The target is a DinB-like domain-containing protein from Bacillaceae.

Target sequence: METTGMQKQFELTRSKLQEILEDLSEAEADLQPEGFNNTIRWQLGHVLVSAESFLFDYPGSGSPLSELYGEFFRSGTSPKYWQRSAPSLNDIKSNYQSQEKRIKDLPEEFWREEVTGPLAKFGIKTKSELFHFLLSHEAMHLGQIQSLKKLVERHKTTNQY

Starting minibinder sequence: MKTFEELPPEQQGEFVKDSIKFLKEQGVPDGDINDLLQFYLQFIQPPGVMTLEEFVEEYKKNN

A model of the two together, with the target as the first chain:
Amino acid sequence: METTGMQKQFELTRSKLQEILEDLSEAEADLQPEGFNNTIRWQLGHVLVSAESFLFDYPGSGSPLSELYGEFFRSGTSPKYWQRSAPSLNDIKSNYQSQEKRIKDLPEEFWREEVTGPLAKFGIKTKSELFHFLLSHEAMHLGQIQSLKKLVERHKTTNQY
Amino acid sequence: MKTFEELPPEQQGEFVKDSIKFLKEQGVPDGDINDLLQFYLQFIQPPGVMTLEEFVEEYKKNN
Repeated sequence: METTGMQKQFELTRSKLQEILEDLSEAEADLQPEGFNNTIRWQLGHVLVSAESFLFDYPGSGSPLSELYGEFFRSGTSPKYWQRSAPSLNDIKSNYQSQEKRIKDLPEEFWREEVTGPLAKFGIKTKSELFHFLLSHEAMHLGQIQSLKKLVERHKTTNQY
Repeated sequence: MKTFEELPPEQQGEFVKDSIKFLKEQGVPDGDINDLLQFYLQFIQPPGVMTLEEFVEEYKKNN
């Protein structure tokens, strides 16, 4: 019951994010409108690494996705300071598809598992409770990405930043 | 109040350093600091739900 609603919300948000990915060019992904500290590429990667970190790597063991994407996209990073090329949009699309499949394939028992460590001490008791925070986080970033995309599209018709 | 992600990158770095110091001063075990701060920065601070001080008070209620 609870899991069905959460899964539906996750799928709808991810469907919209993937729709944006399909329509986005590499150049658009890296435009940084005035007033923003990051880009569409950064935000798309940030959604991936946040979900990976808190569903699969908490408490603290890195997956390949968390290690690679964390360098570019975890909280506290910025496109301004990237030391090498960030993942391509095709790589991001592939990881969106792979991660969504892994999350959808999680058994009902996973969502009832107890959260341990400091988040449990904060009062988050189960993986499903933690997932509620991820759903909200992904919706927030979807809204920011949609706003960035509108600004980026207007820039293509007027001038460069 | 600006969210963490609205801060320029340099100010983000200072915020992280100051936050770690504050968490230590509040008695949060060293092994818990990174996970708590990461959770706060990703899920609590961006929508402006509460300050770090308020977040620590919530944490203390369950300990």

All structures and binding effects here are predictions rather than measurements, and they may be mistaken.

What does Q42->A + F43->M do in the binder's second helix? The variant ranks better and becomes the baseline. Q42 lay against target H46 and F54 and hydrogen-bonded to S50, whereas alanine only grazes the surface. M43 keeps phenylalanine's contacts with target F54, F133, L134 and H137. Less bulk and a flexible chain may suit this largely hydrophobic patch, though the edits cannot be judged separately.

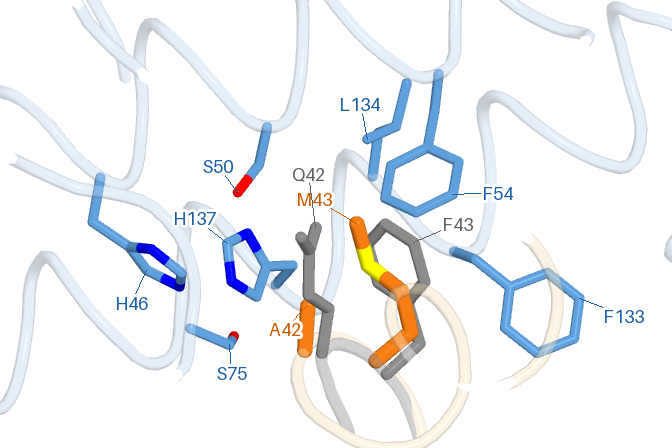
Q42->A + F43->M near target H46, F54, F133 and H137, with old side chains in gray, new ones in orange and target residues in blue. Only one of the repeated predictions is pictured each time, with dashes for its possible hydrogen bonds; the text counts only contacts that most of the models share.

What about trimming the same helix further, with F39->L + A42->G? The predicted loss is large, and no reliable bound arrangement emerges. In the baseline, F39 nestles among target F54, L119, F122, I124 and F133. Leucine may underfill that site, and glycine may loosen the helix.

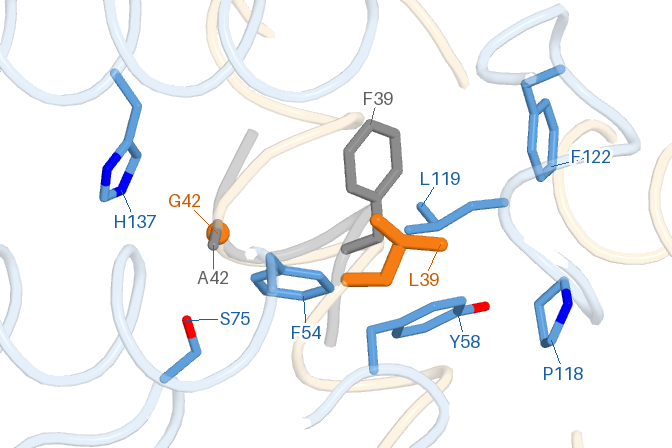
F39->L + A42->G near target F54, L119, F122 and H137.

How does L41->Q + E58->D fare? It ranks far worse, with no trustworthy placement on the target. L41, in the second helix, rested on target S75, and E58, in the third, on F122. Both replacements offer less nonpolar surface, and aspartate is also a poor helix former.

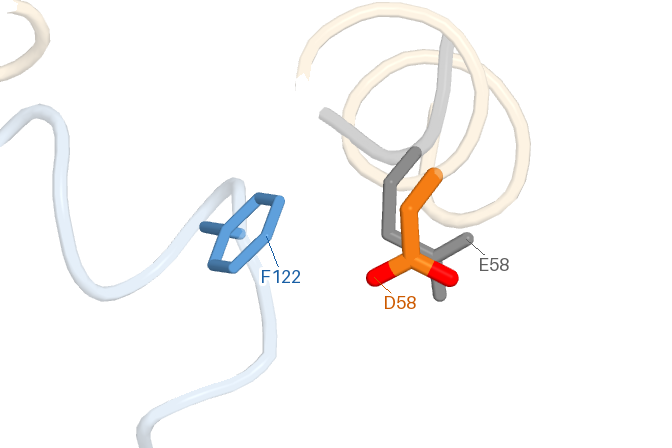
E58->D beside target F122.

Can the binder take E5->R + D32->E + L36->D + Q38->E? These edits are predicted to diminish binding sharply, leaving the complex uncertain. E5's backbone hydrogen-bonded to target N37, D32 formed a salt bridge with K121, L36 leaned on P118, and Q38 on R74. Putting a charge against the nonpolar proline is one plausible cost among several.

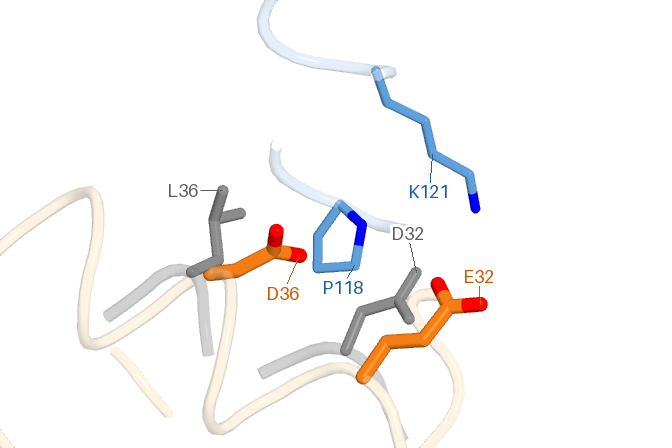
D32->E + L36->D near target P118 and K121, with the variant laid onto the baseline's pose.

What follows from N34->D + P47->F, both in the second helix? A large predicted gain, which makes this the baseline. N34 had no lasting contact, but aspartate forms a salt bridge with target R74. F47 merely brushes target S136, where proline had rested on M140, and the binder's D32 loses its bridge to K121. The new charge pair is an appealing explanation, although phenylalanine may contribute.

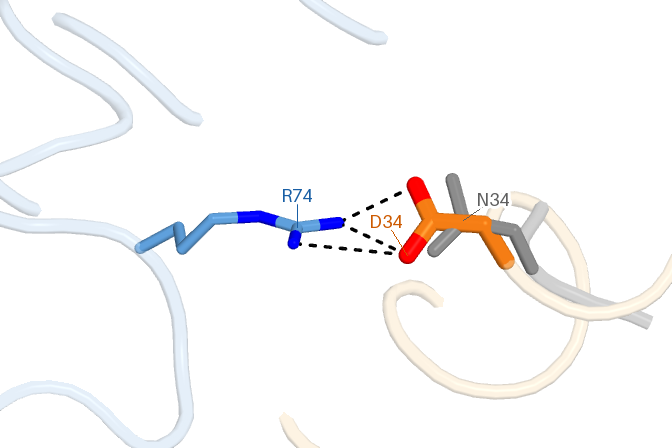
N34->D beside target R74.

Does P8->S + F55->M make a difference? Predicted binding is essentially unchanged, so the baseline stays. Serine in the opening loop skims target N37 just as proline did, and M55 in the third helix takes over the contact with target F122. That contact apparently does not require an aromatic ring.

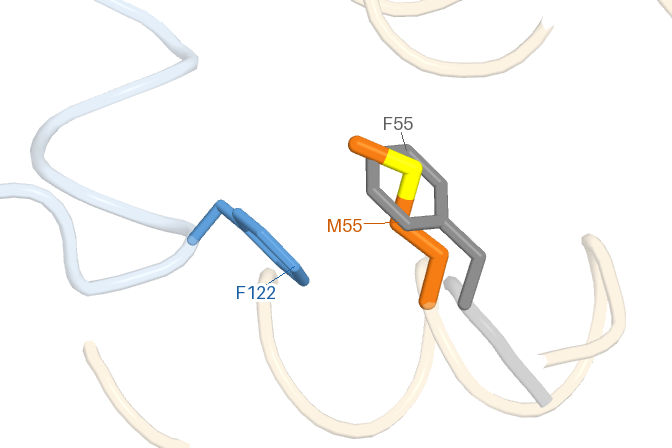
F55->M beside target F122.

Where does M43->L + I44->Y + E58->L + N62->D lead? To a predicted loss. Both leucines preserve the earlier contacts. However, I44 lay against target F122 and F133, while tyrosine hardly reaches F133, and D62 gives up asparagine's hydrogen bond to the F122 backbone. Aspartate's side chain cannot donate such a bond, so a looser hold around F122 may be responsible.

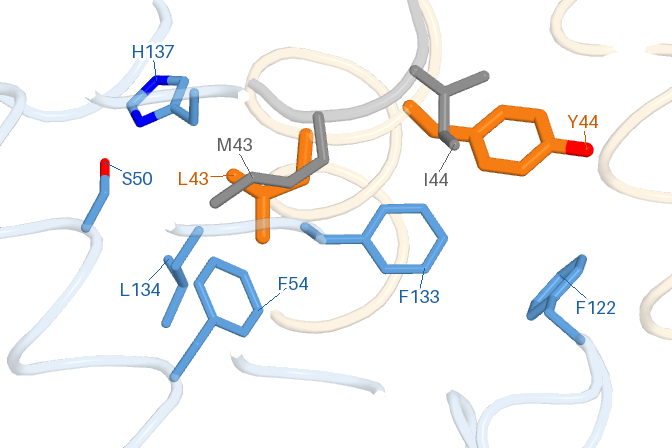
M43->L + I44->Y near target F54, F122, F133 and H137.

How about E5->H + L36->A? This variant ranks worse. In the opening loop, H5 keeps the contact with target W42, reaches H141 and hydrogen-bonds to Q144. Yet its backbone bond moves from target N37 to N38, and the binder's L7 loses its own bond to N37. Alanine also scarcely reaches target P118, which leucine covered. The added contacts seem not to repay these losses.

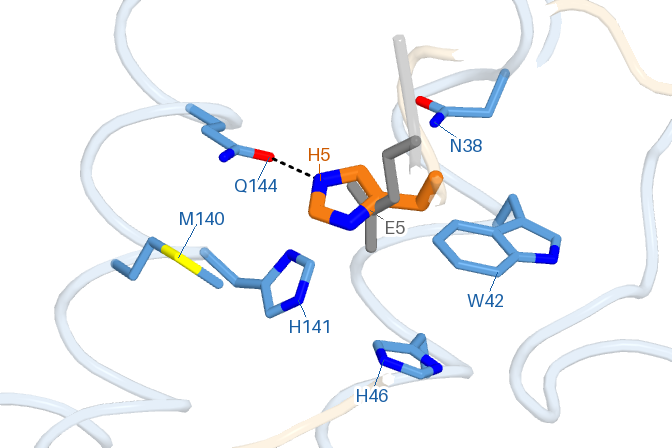
E5->H near target N38, W42, H141 and Q144.

What happens with Q45->N + F55->M? The pair is predicted to boost binding and is carried forward. Neither Q45 nor N45, in the second helix, holds the target steadily, and M55 again sits on target F122. Elsewhere, the binder's M50 now meets F122 and E10 hydrogen-bonds to target Y81. Since F55->M appeared earlier in a neutral variant, N45 may help indirectly, but its contacts do not show how.

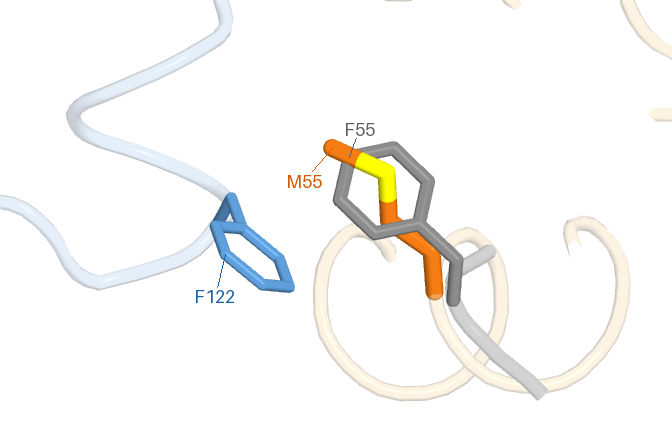
F55->M against target F122.

What is the effect of F4->I + L7->Y + E10->G + M43->Q? The ranking drops steeply, and the binder finds no dependable position. F4 covered target S75 and G76, L7's backbone bonded to N37, and E10 engaged K80 and Y81. Glycine cannot make E10's side-chain bonds, while Q43 would bring a polar amide to target F54, F133 and L134. Both ends of the interface may suffer.

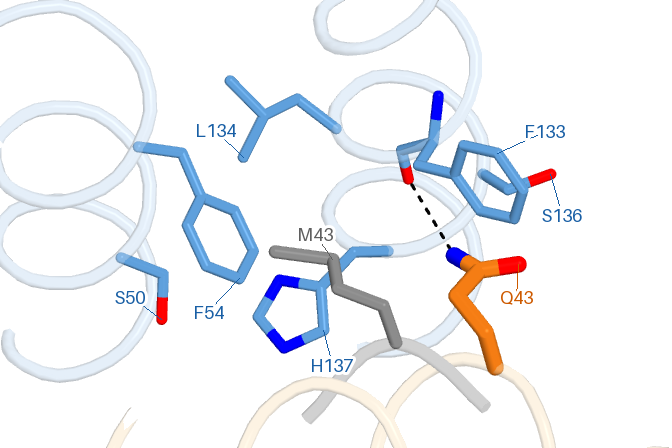
M43->Q near target F54, F133, L134 and H137.

And Q38->R + M43->F? It ranks far worse. Q38 lay along target R74 and S75 and hydrogen-bonded to the S75 backbone; arginine instead rests on F54, perhaps repelled by R74. F43 touches the same residues as methionine, but its rigid ring may fit differently. The binder's E10 also loses its bond to target Y81.

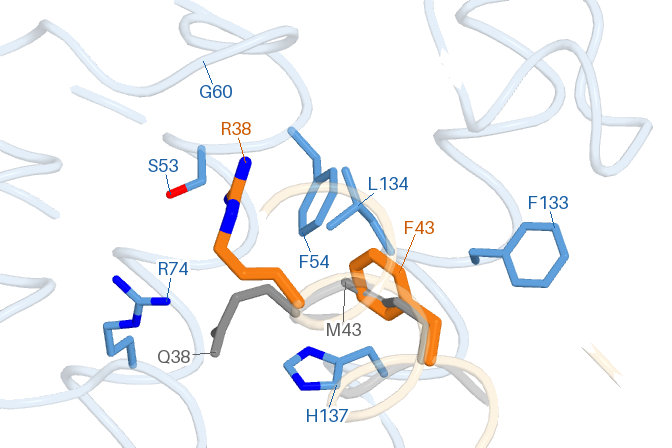
Q38->R + M43->F near target F54, R74, F133 and H137.

What comes of P9->A + F39->W + L41->Q + A42->V? Predicted binding falls markedly. P9, in the first helix, touched target N37, S78, K80 and Y81, while alanine retains only Y81, and neighbouring E10 loses its bonds to K80 and Y81. W39 no longer meets target F122. Q41 gains a hydrogen bond to target S75 and V42 presses on F54 and H137, but added bulk at the centre may unseat the first helix.

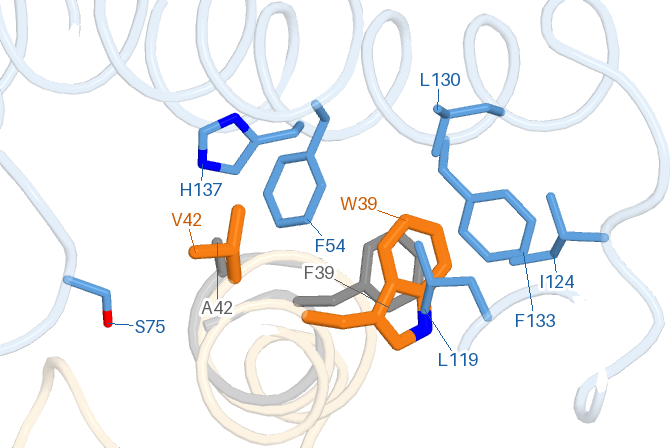
F39->W + A42->V near target F54, L119, F133 and H137.

How does the design respond to E10->Y + Q12->M + M55->R + E58->D? With a large predicted loss and no convincing complex. Tyrosine cannot reproduce E10's salt bridge with target K80, whereas Q12 had only skirted G76 and T77. In the third helix, R55 adds a charge and D58 shortens the reach where both positions touched target F122. Any of these could matter.

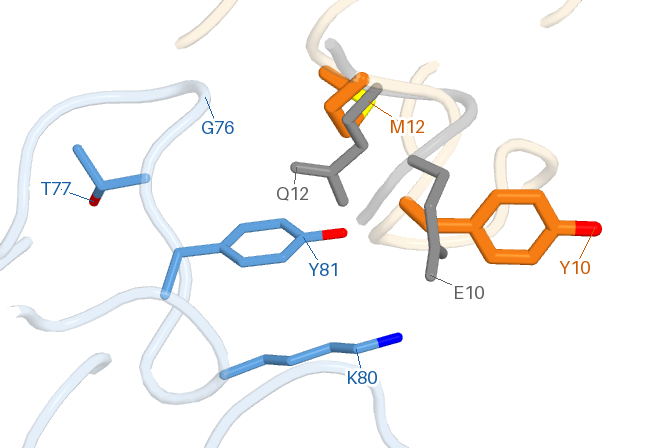
E10->Y + Q12->M near target G76, T77, K80 and Y81, with the variant laid onto the baseline's pose.

What does D35->Y + L36->K bring to the second helix? It is predicted to diminish binding greatly, and the binder shifts on the target. D35 rested on target Y58 and hydrogen-bonded to the G60 backbone, while tyrosine makes only glancing contacts. K36 abandons target P118. As in the earlier variants at 36, giving up leucine's nonpolar cover may be costly.

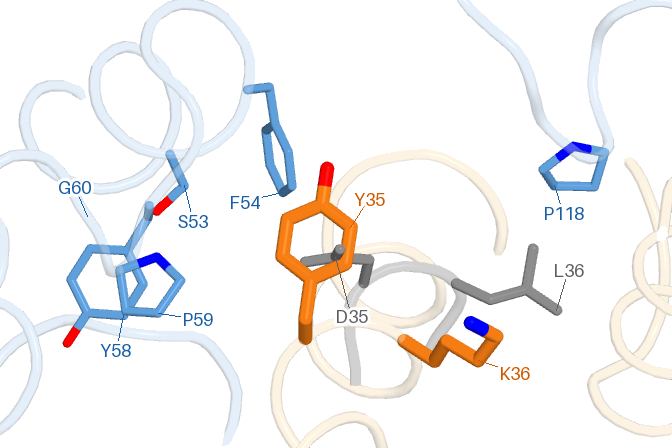
D35->Y + L36->K near target F54, Y58, G60 and P118.

What if the edits are L7->R + A42->H? The variant ranks far worse. R7 keeps the loop's backbone bond to target N37. Unlike the small alanine, H42 presses against target H46, F54 and H137 and hydrogen-bonds to S50 and S75. Meanwhile, the binder's Q38 loses its hold on S75. The ring may crowd out a useful neighbour, a reminder that extra contacts need not mean a better fit.

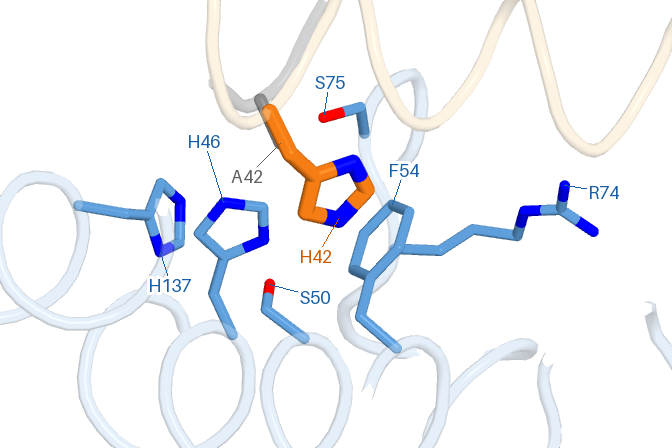
A42->H near target H46, S50, F54, S75 and H137.

How does G13->K + D35->E + V49->L + E58->K compare? It yields a predicted gain and becomes the baseline. K13 reaches from the first helix to target Y81, where glycine had no stable contact. E35 drops the bond to target G60 but extends beyond Y58 to P118 and L119. K58 stays on target F122, and loop position 49 still has no steady partner. The binder's D32 also regains its bridge to K121. Longer, helix-friendly side chains may help, though no single edit can be credited.

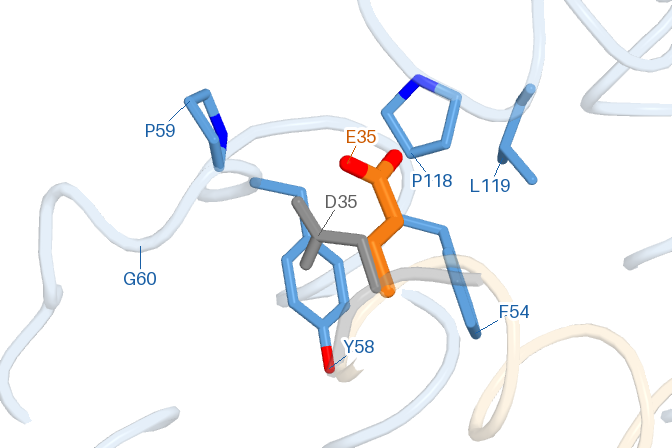
D35->E near target Y58, G60, P118 and L119.

What does K13->Y + I44->A do? It ranks worse and is not kept. Tyrosine loses lysine's contact with target Y81, and alanine gives up isoleucine's light touch on F133. Lysine's flexible chain may lie along the target's ring more easily, or I44 may support the binder's own fold.

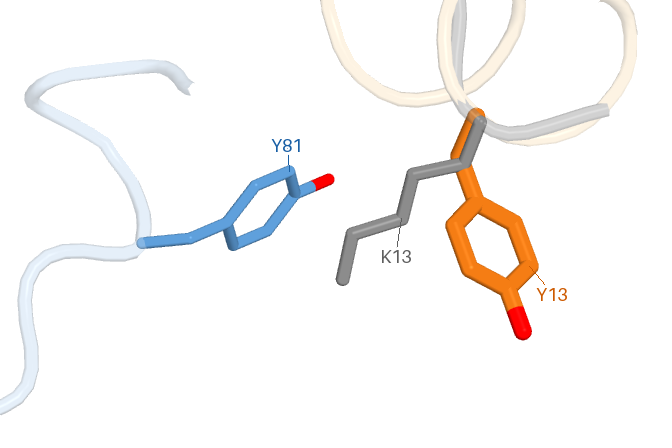
K13->Y beside target Y81.

The best design is therefore the baseline reached with G13->K + D35->E + V49->L + E58->K, which also carries Q42->A + F43->M, N34->D + P47->F and Q45->N + F55->M. It ranks far better than the starting design, and its interface is predicted with confidence.

Final sequence: MKTFEELPPEQQKEFVKDSIKFLKEQGVPDGDIDELLQFYLAMINPFGLMTLEEMVEKYKKNN

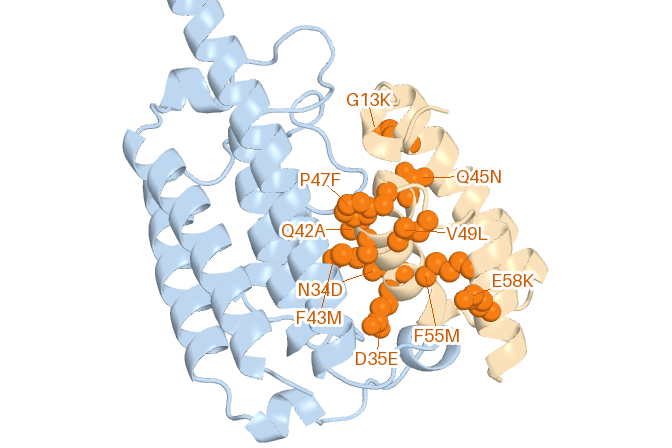
The whole final complex, with the target in pale blue, the binder in pale orange and side chains that differ from the start as orange spheres.

Bearing in mind that every edit was tried alongside others, the predictions favor a hydrophobic centre on the binder's second helix. Phenylalanine at 39 and methionine at 43 cover the target patch around F54 and F133, with a small alanine at 42. Leucines at 36 and 41 rest on target P118 and S75, and the third helix meets F122 through flexible chains such as M55 and K58.

Around that centre, they favor acidic residues at 10, 32 and 34, facing target K80, K121 and R74. Glutamine at 38 and asparagine at 62 bond to the target's backbone, and glutamate at 35 spans Y58, P118 and L119. P9 and K13 lie against target Y81, while the opening loop holds N37 through its backbone.

The predictions argue against resizing F39, putting glycine, valine or histidine at 42, or placing a positive charge at 38. They also discourage shrinking or charging L36, removing the acid at 10, and using glutamine at 41 or aspartate at 58.